# Substitutions in a minibinder against a DUF1330 protein

A helical lysine, met by both hydrophobic and charged binder side chains, was the most distinctive residue of the site. It belonged to the target, a DUF1330 domain-containing protein from Alphaproteobacteria, which was paired with a 75-residue helical minibinder. All structures and changes in binding were computed, not measured.

Target sequence: MTAHVIVIAKPDPGKAAGAKKYAESVQPLLKAAGVAPKLKGPIVETLAGKSSPATALVLEFPDHAAAKAFFEQEAYQDLIPLRDDSFLHMEIHILGPSA

Starting binder: SLLDERELRRSGREIERRFGSERNARIAAERALERGLSEEDAVIYALVTFAVDEDDREGEELFRRFVRAFFRVYR

Predicted starting complex, target first:
């Protein structure tokens, strides 16, 4: 059963280069996993919520285990300090299967 | 200014054709402009928020050209 991951993010404007380096570093990992975004783009308006995130994307994985393994792999884990330094807000959620 | 406006229009049409949303590209550029960043950092911020594919070098160069023209017109 395919699994979807939603990412909701806000780069720190003072760390734009770090945020880009994070994105550049994650891309080959996504490519090696055969994952491309199903949906992505700037968030144009926030209708509710306390944060004002800047961008969202949806990733599609073969299953839940594959999604977990991607984010648990050492190559991704090594990027977490850069991620946490470069983004004011970062949410990564594995969604349940669609009906 | 006149040359910059022409470049903005031209690159904006290419953005619409390649990505399907010049409007989203303008939103990303506007938000980056509001941050008071250096031009280089503002372009990078706009790239990240628009979410150009990192392996799309041609698309990234097009987007950079669009954002720089936008900044020269509206700065």
């Amino acid at each position: 059963m395919t699994a979807h991951v939603i990412v909701i993010a806000k780069p720190d404007p003072g760390k734009a280069a770090g945020a880009k380096k994070y994105a550049e570093s994650v891309q080959p990992l996504l490519k090696a996993a055969g994952v491309a975004p199903k949906l992505k783009g700037p968030i144009v308006e926030t209708l509710a919520g306390k944060s004002s995130p800047a961008t969202a994307l949806v990733l599609e994985f073969p299953d839940h285990a594959a999604a977990k393994a991607f984010f648990e792999q050492e190559a991704y884990q090594d990027l977490i300090p850069l991620r946490d330094d470069s983004f004011l807000h970062m949410e990564i959620h594995i969604l349940g299967p669609s009906a | 200014s006149l040359l910059d406006e022409r470049e903005l229009r031209r690159s904006g049409r290419e953005i619409e054709r390649r990505f399907g949303s010049e409007r989203n590209a303008r939103i990303a550029a506007e938000r980056a402009l509001e941050r008071g960043l250096s031009e280089e950092d503002a372009v990078i911020y706009a790239l990240v928020t628009f979410a150009v594919d990192e392996d799309d070098r041609e698309g990234e160069e097009l987007f950079r050209r669009f954002v720089r023209a936008f900044f020269r017109v509206y700065r």

That lysine, K20, lay against binder helix 3, which also covered target P11 and P13. Binder helix 2 reached target residues P42 to V44, and the loop after helix 3 met target K40 and Q27. Each variant was made from the running best, initially the starting binder.

## 1. R64K

R64K scored level with the running best and was not kept. In binder helix 4, R64 had sat near the like charge of target K20, whereas lysine made no steady contact. Any repulsion there was probably minor.

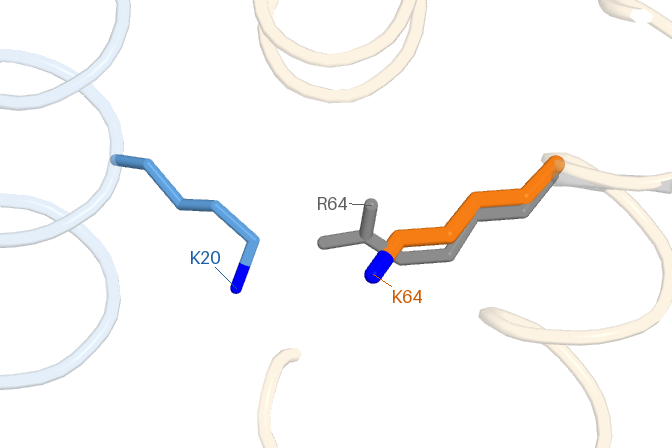
R64K beside target K20, with the old side chain gray, the new one orange and the target blue. Throughout, dashed lines are the polar contacts of just the one model drawn; a bond that most other predictions lack is treated as absent in the text.

## 2. I27A+V48A

I27A+V48A scored below the running best. Binder position 27, in helix 2, lost its contact with target V44, while position 48, in helix 3, kept target P11 but lost A19 and K20. Binder R31 also lost its hydrogen bonds, although N24 and R35 gained polar contacts. Reduced hydrophobic packing was a plausible cause, but neither substitution was isolated.

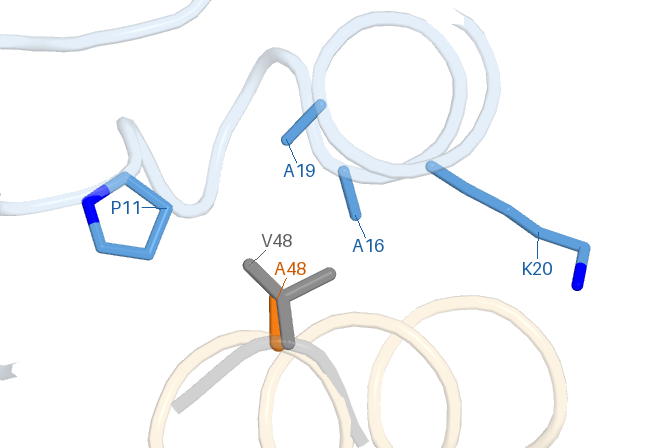
V48A with target P11, A16, A19 and K20.

## 3. V48F+T49F

The V48F+T49F variant scored far below the running best. In binder helix 3, V48 had rested against target P11, A19 and K20, and T49 against P11 and A54, with a backbone hydrogen bond to T55. The variant could not be placed reliably, suggesting that two aromatic rings overfilled this closely fitted surface.

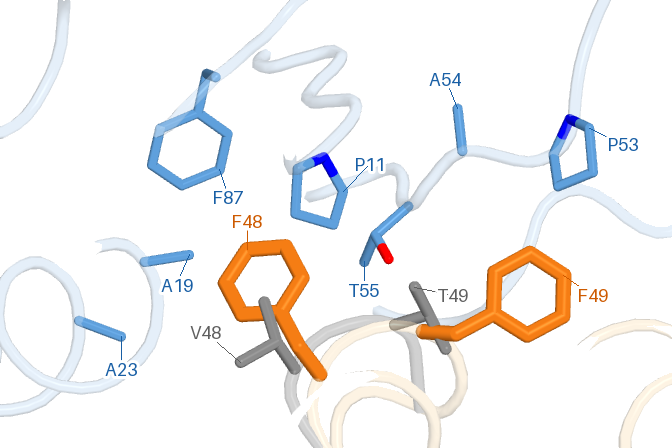
V48F+T49F with nearby target residues, including P11, A19, A54 and T55.

## 4. F50P

With F50P, the design scored far below the running best. Binder F50 had covered target P42, and its replacement left the binding geometry uncertain. Proline both removed the aromatic ring and, lacking a backbone NH, may have distorted the end of helix 3.

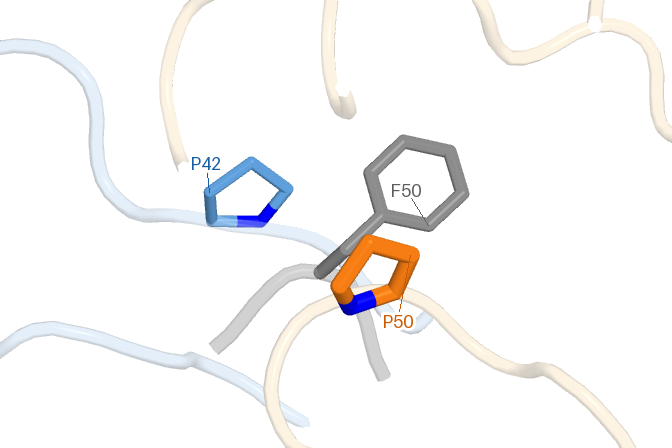
F50P beside target P42.

## 5. L37P

L37P scored far below the running best. From the loop between binder helices 2 and 3, L37 had leaned on target P13. No dependable arrangement was predicted with proline, whose short, constrained ring may have lost that contact or redirected the loop.

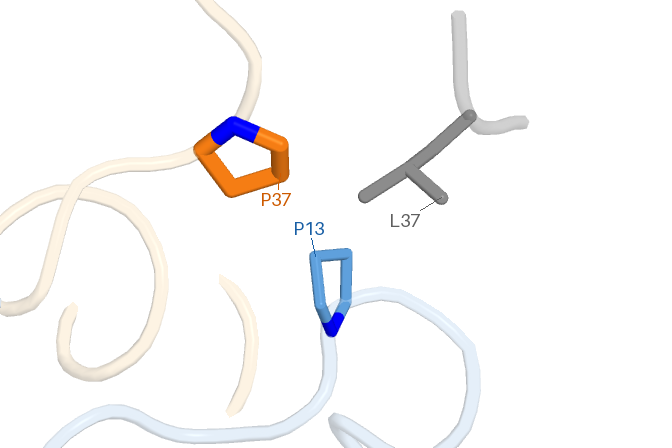
L37P near target P13, with the variant laid onto the earlier design's pose.

## 6. V48F

On its own, V48F scored far below the running best. The fit of binder V48 against target P11, A19 and K20 gave way to an uncertain complex. This substitution was thus damaging even without T49F, probably because a space suited to valine could not take a phenyl ring.

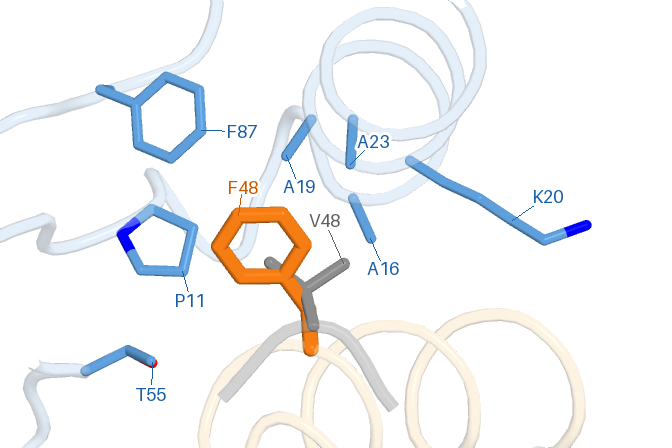
V48F among target residues including P11, A16, A19 and K20.

## 7. R31Y

The R31Y variant scored below the running best. In binder helix 2, R31 had hydrogen-bonded to the backbone of target I43 and V44, but tyrosine found no lasting partner. Binder N24 gained a bond to target I43, while binder I27, L47 and E54 each lost some packing. The new bond apparently did not offset these losses.

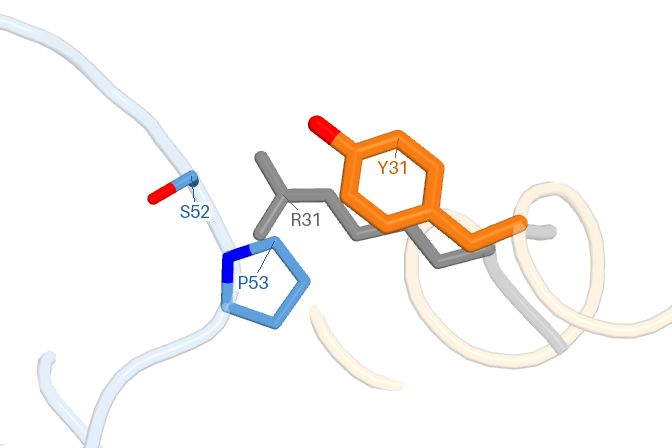
R31Y near target S52 and P53, with the old binder laid onto the new pose.

## 8. V52D

V52D scored far below the running best, and its position on the target was unresolved. Binder V52, in the loop after helix 3, had only grazed target K40, so the contacts did not explain the drop. Aspartate may have disturbed the binder's own packing or loop shape.

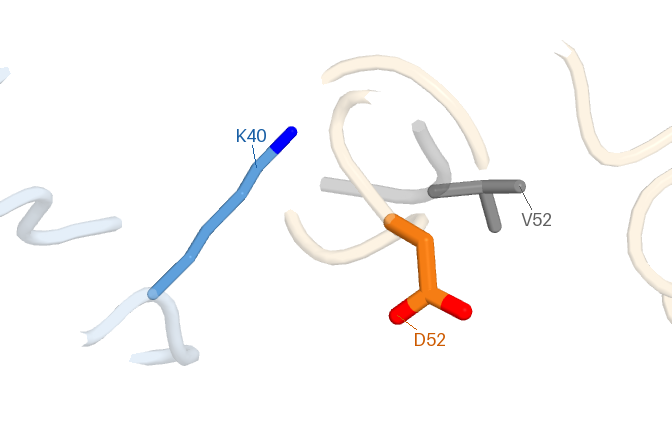
V52D beside target K40.

## 9. V48K+A51Y

Together, V48K+A51Y scored far below the running best, with no reliable complex predicted. Lysine put a long, positive side chain where binder V48 had met target K20, and tyrosine added bulk where binder A51 had held target K40 through packing and a backbone hydrogen bond. Either could have been responsible.

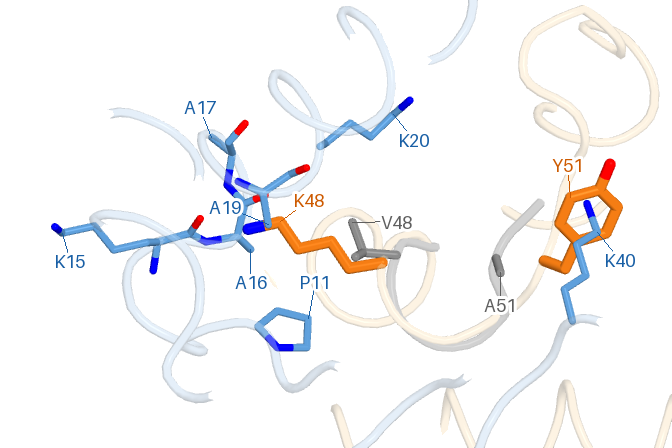
V48K+A51Y near target P11, A19, K20 and K40, with the variant laid onto the earlier design's pose.

## 10. L37F

L37F scored below the running best. The loss was smaller than with proline, but the binder's placement was again doubtful. Both results suggested that leucine's size and flexibility suited the contact with target P13.

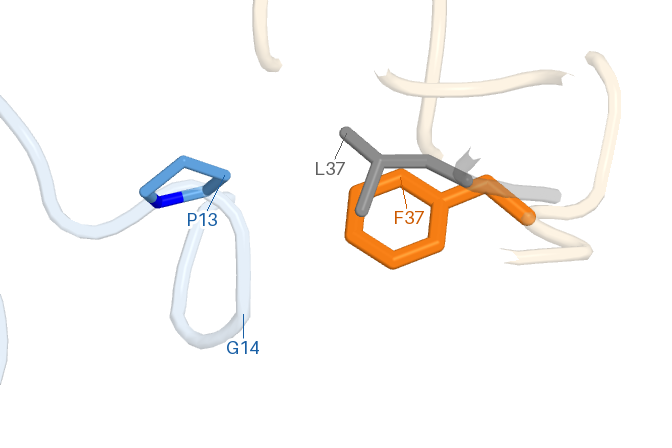
L37F with target P13 and G14.

## 11. E54P

E54P scored above the running best and was carried forward. In the binder loop, E54 had formed a salt bridge with target K20 but lay close to the negative E24. Proline gave up both charge interactions while still touching target A23, E24 and Q27. Binder D53 and D55 gained hydrogen bonds to target Q27, and D53 lost its salt bridge to target K40. Relief of repulsion, a stiffer loop or both may have outweighed the lost bridges.

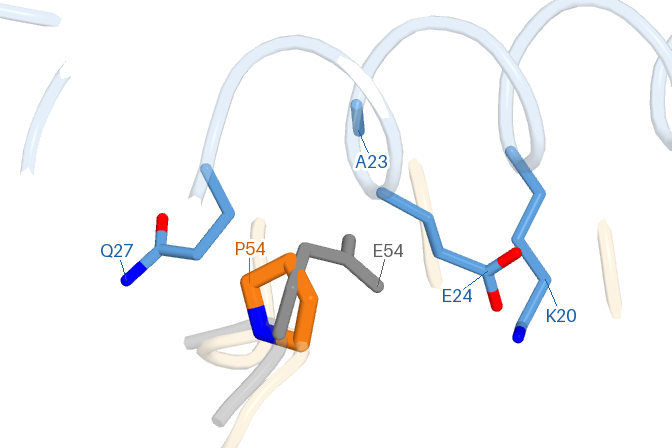
E54P with target K20, A23, E24 and Q27.

## 12. R31E+A51L

The R31E+A51L variant scored above the running best, and both substitutions joined E54P. Binder position 31 exchanged its bonds to the target backbone for a salt bridge with target K10. Binder L51 kept the backbone hydrogen bond and packing at target K40, and its longer side chain also reached T55 and L57.

Elsewhere, binder N24, R35 and Y45 gained polar contacts with target I43, D12 and K10, respectively, while binder I27, T49 and D53 lost contacts with target V44, A54 and Q27. Charge pairing and wider hydrophobic coverage were both plausible benefits, but their contributions could not be separated.

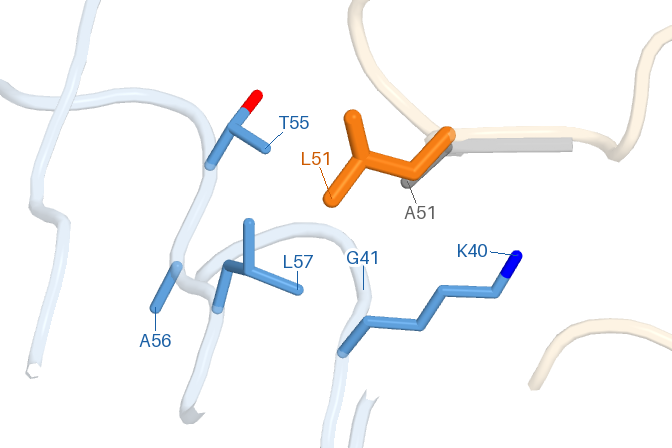
A51L with target K40, G41, T55, A56 and L57.

## 13. T49R

With T49R, the design scored below the running best, which was retained. Arginine in binder helix 3 preserved the backbone hydrogen bond to target T55 and added packing against P11 and A54. It also brought positive charge near target K10, the partner of binder E31, and this repulsion probably outweighed the extra contact.

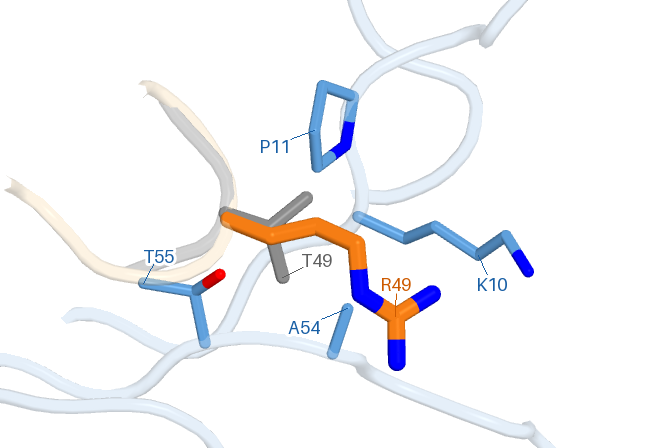
T49R with target K10, P11, A54 and T55.

## 14. F19Y

F19Y scored about the same as the running best and was set aside. In binder helix 1, F19 had no persistent target contact, and tyrosine only brushed target P42. Binder R35 lost its packing against target P13. The added hydroxyl appeared too peripheral to matter.

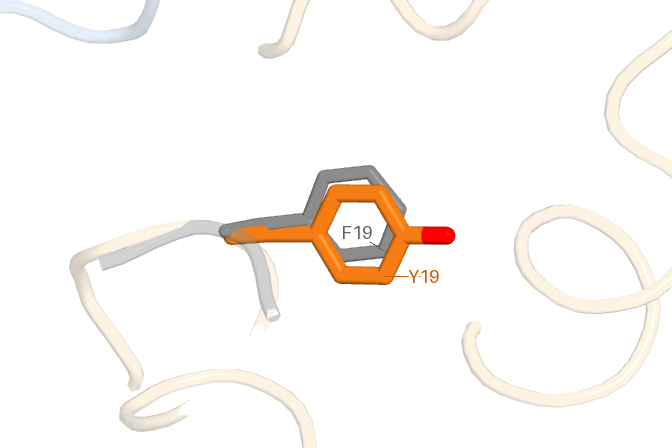
F19Y, with no target residue close enough to be drawn.

## 15. N24A

N24A scored above the running best and was adopted. Alanine in binder helix 2 stayed against target P42 but gave up the hydrogen bond to the I43 backbone, and binder T49 regained contact with target A54. Alanine favors helices more than asparagine does and carries no polar group to strip of water, which may have more than repaid the lost bond.

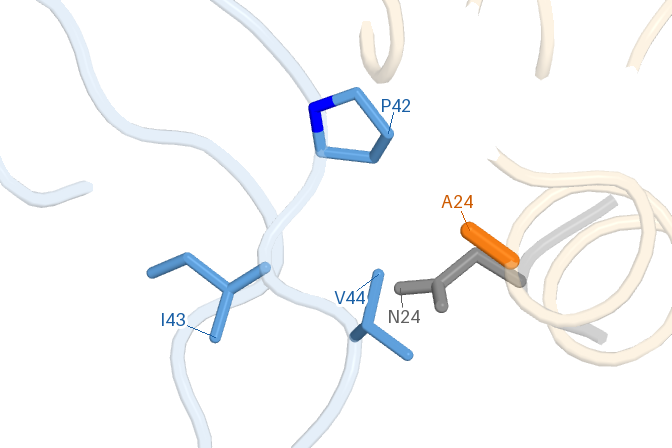
N24A with target P42, I43 and V44.

## 16. I44K

The I44K variant scored level with the running best and was not kept. Like isoleucine, lysine in binder helix 3 lay against target A16 and K20, and it also reached A17, while binder V48 gained contact with target F87. Its aliphatic stem probably stood in for isoleucine, with the charged tip free to face solvent.

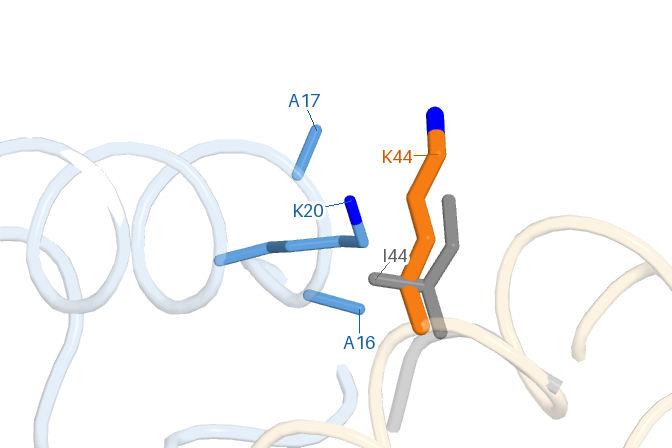
I44K with target A16, A17 and K20.

## The final design and the target's preferences

The best design overall carried N24A+R31E+A51L+E54P. It scored far above the starting binder, and its interface was predicted with confidence.

Final binder: SLLDERELRRSGREIERRFGSERAARIAAEEALERGLSEEDAVIYALVTFLVDPDDREGEELFRRFVRAFFRVYR

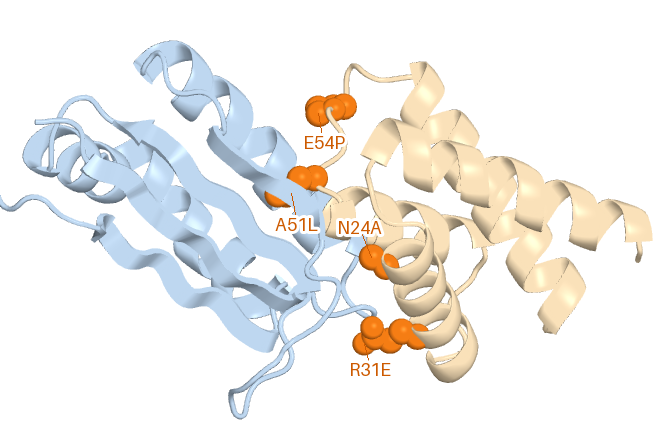
The final complex, with the target pale blue, the binder pale orange and the side chains that differ from the start shown as orange spheres.

The predictions favored a closely fitted, largely nonpolar core: compact binder V48 against target P11, A19 and K20, small T49 beside target A54 and T55, aromatic F50 on target P42, and L37 and Y45 around target P13. Binder position 44 accepted either isoleucine or lysine.

Around that core, they favored binder alanine at 24 against target P42 and uncharged proline at 54 beside target E24 and Q27. An acidic residue at binder position 31, facing target K10, and leucine at 51, against target K40 and L57, were favored as a pair.

The predictions disfavored aromatic bulk at binder position 48, arginine at 49, proline at 37 or 50, phenylalanine at 37, tyrosine at 31 and aspartate at 52. Overall, fit and compatible local charge appeared to matter more for predicted binding than keeping every hydrogen bond or salt bridge.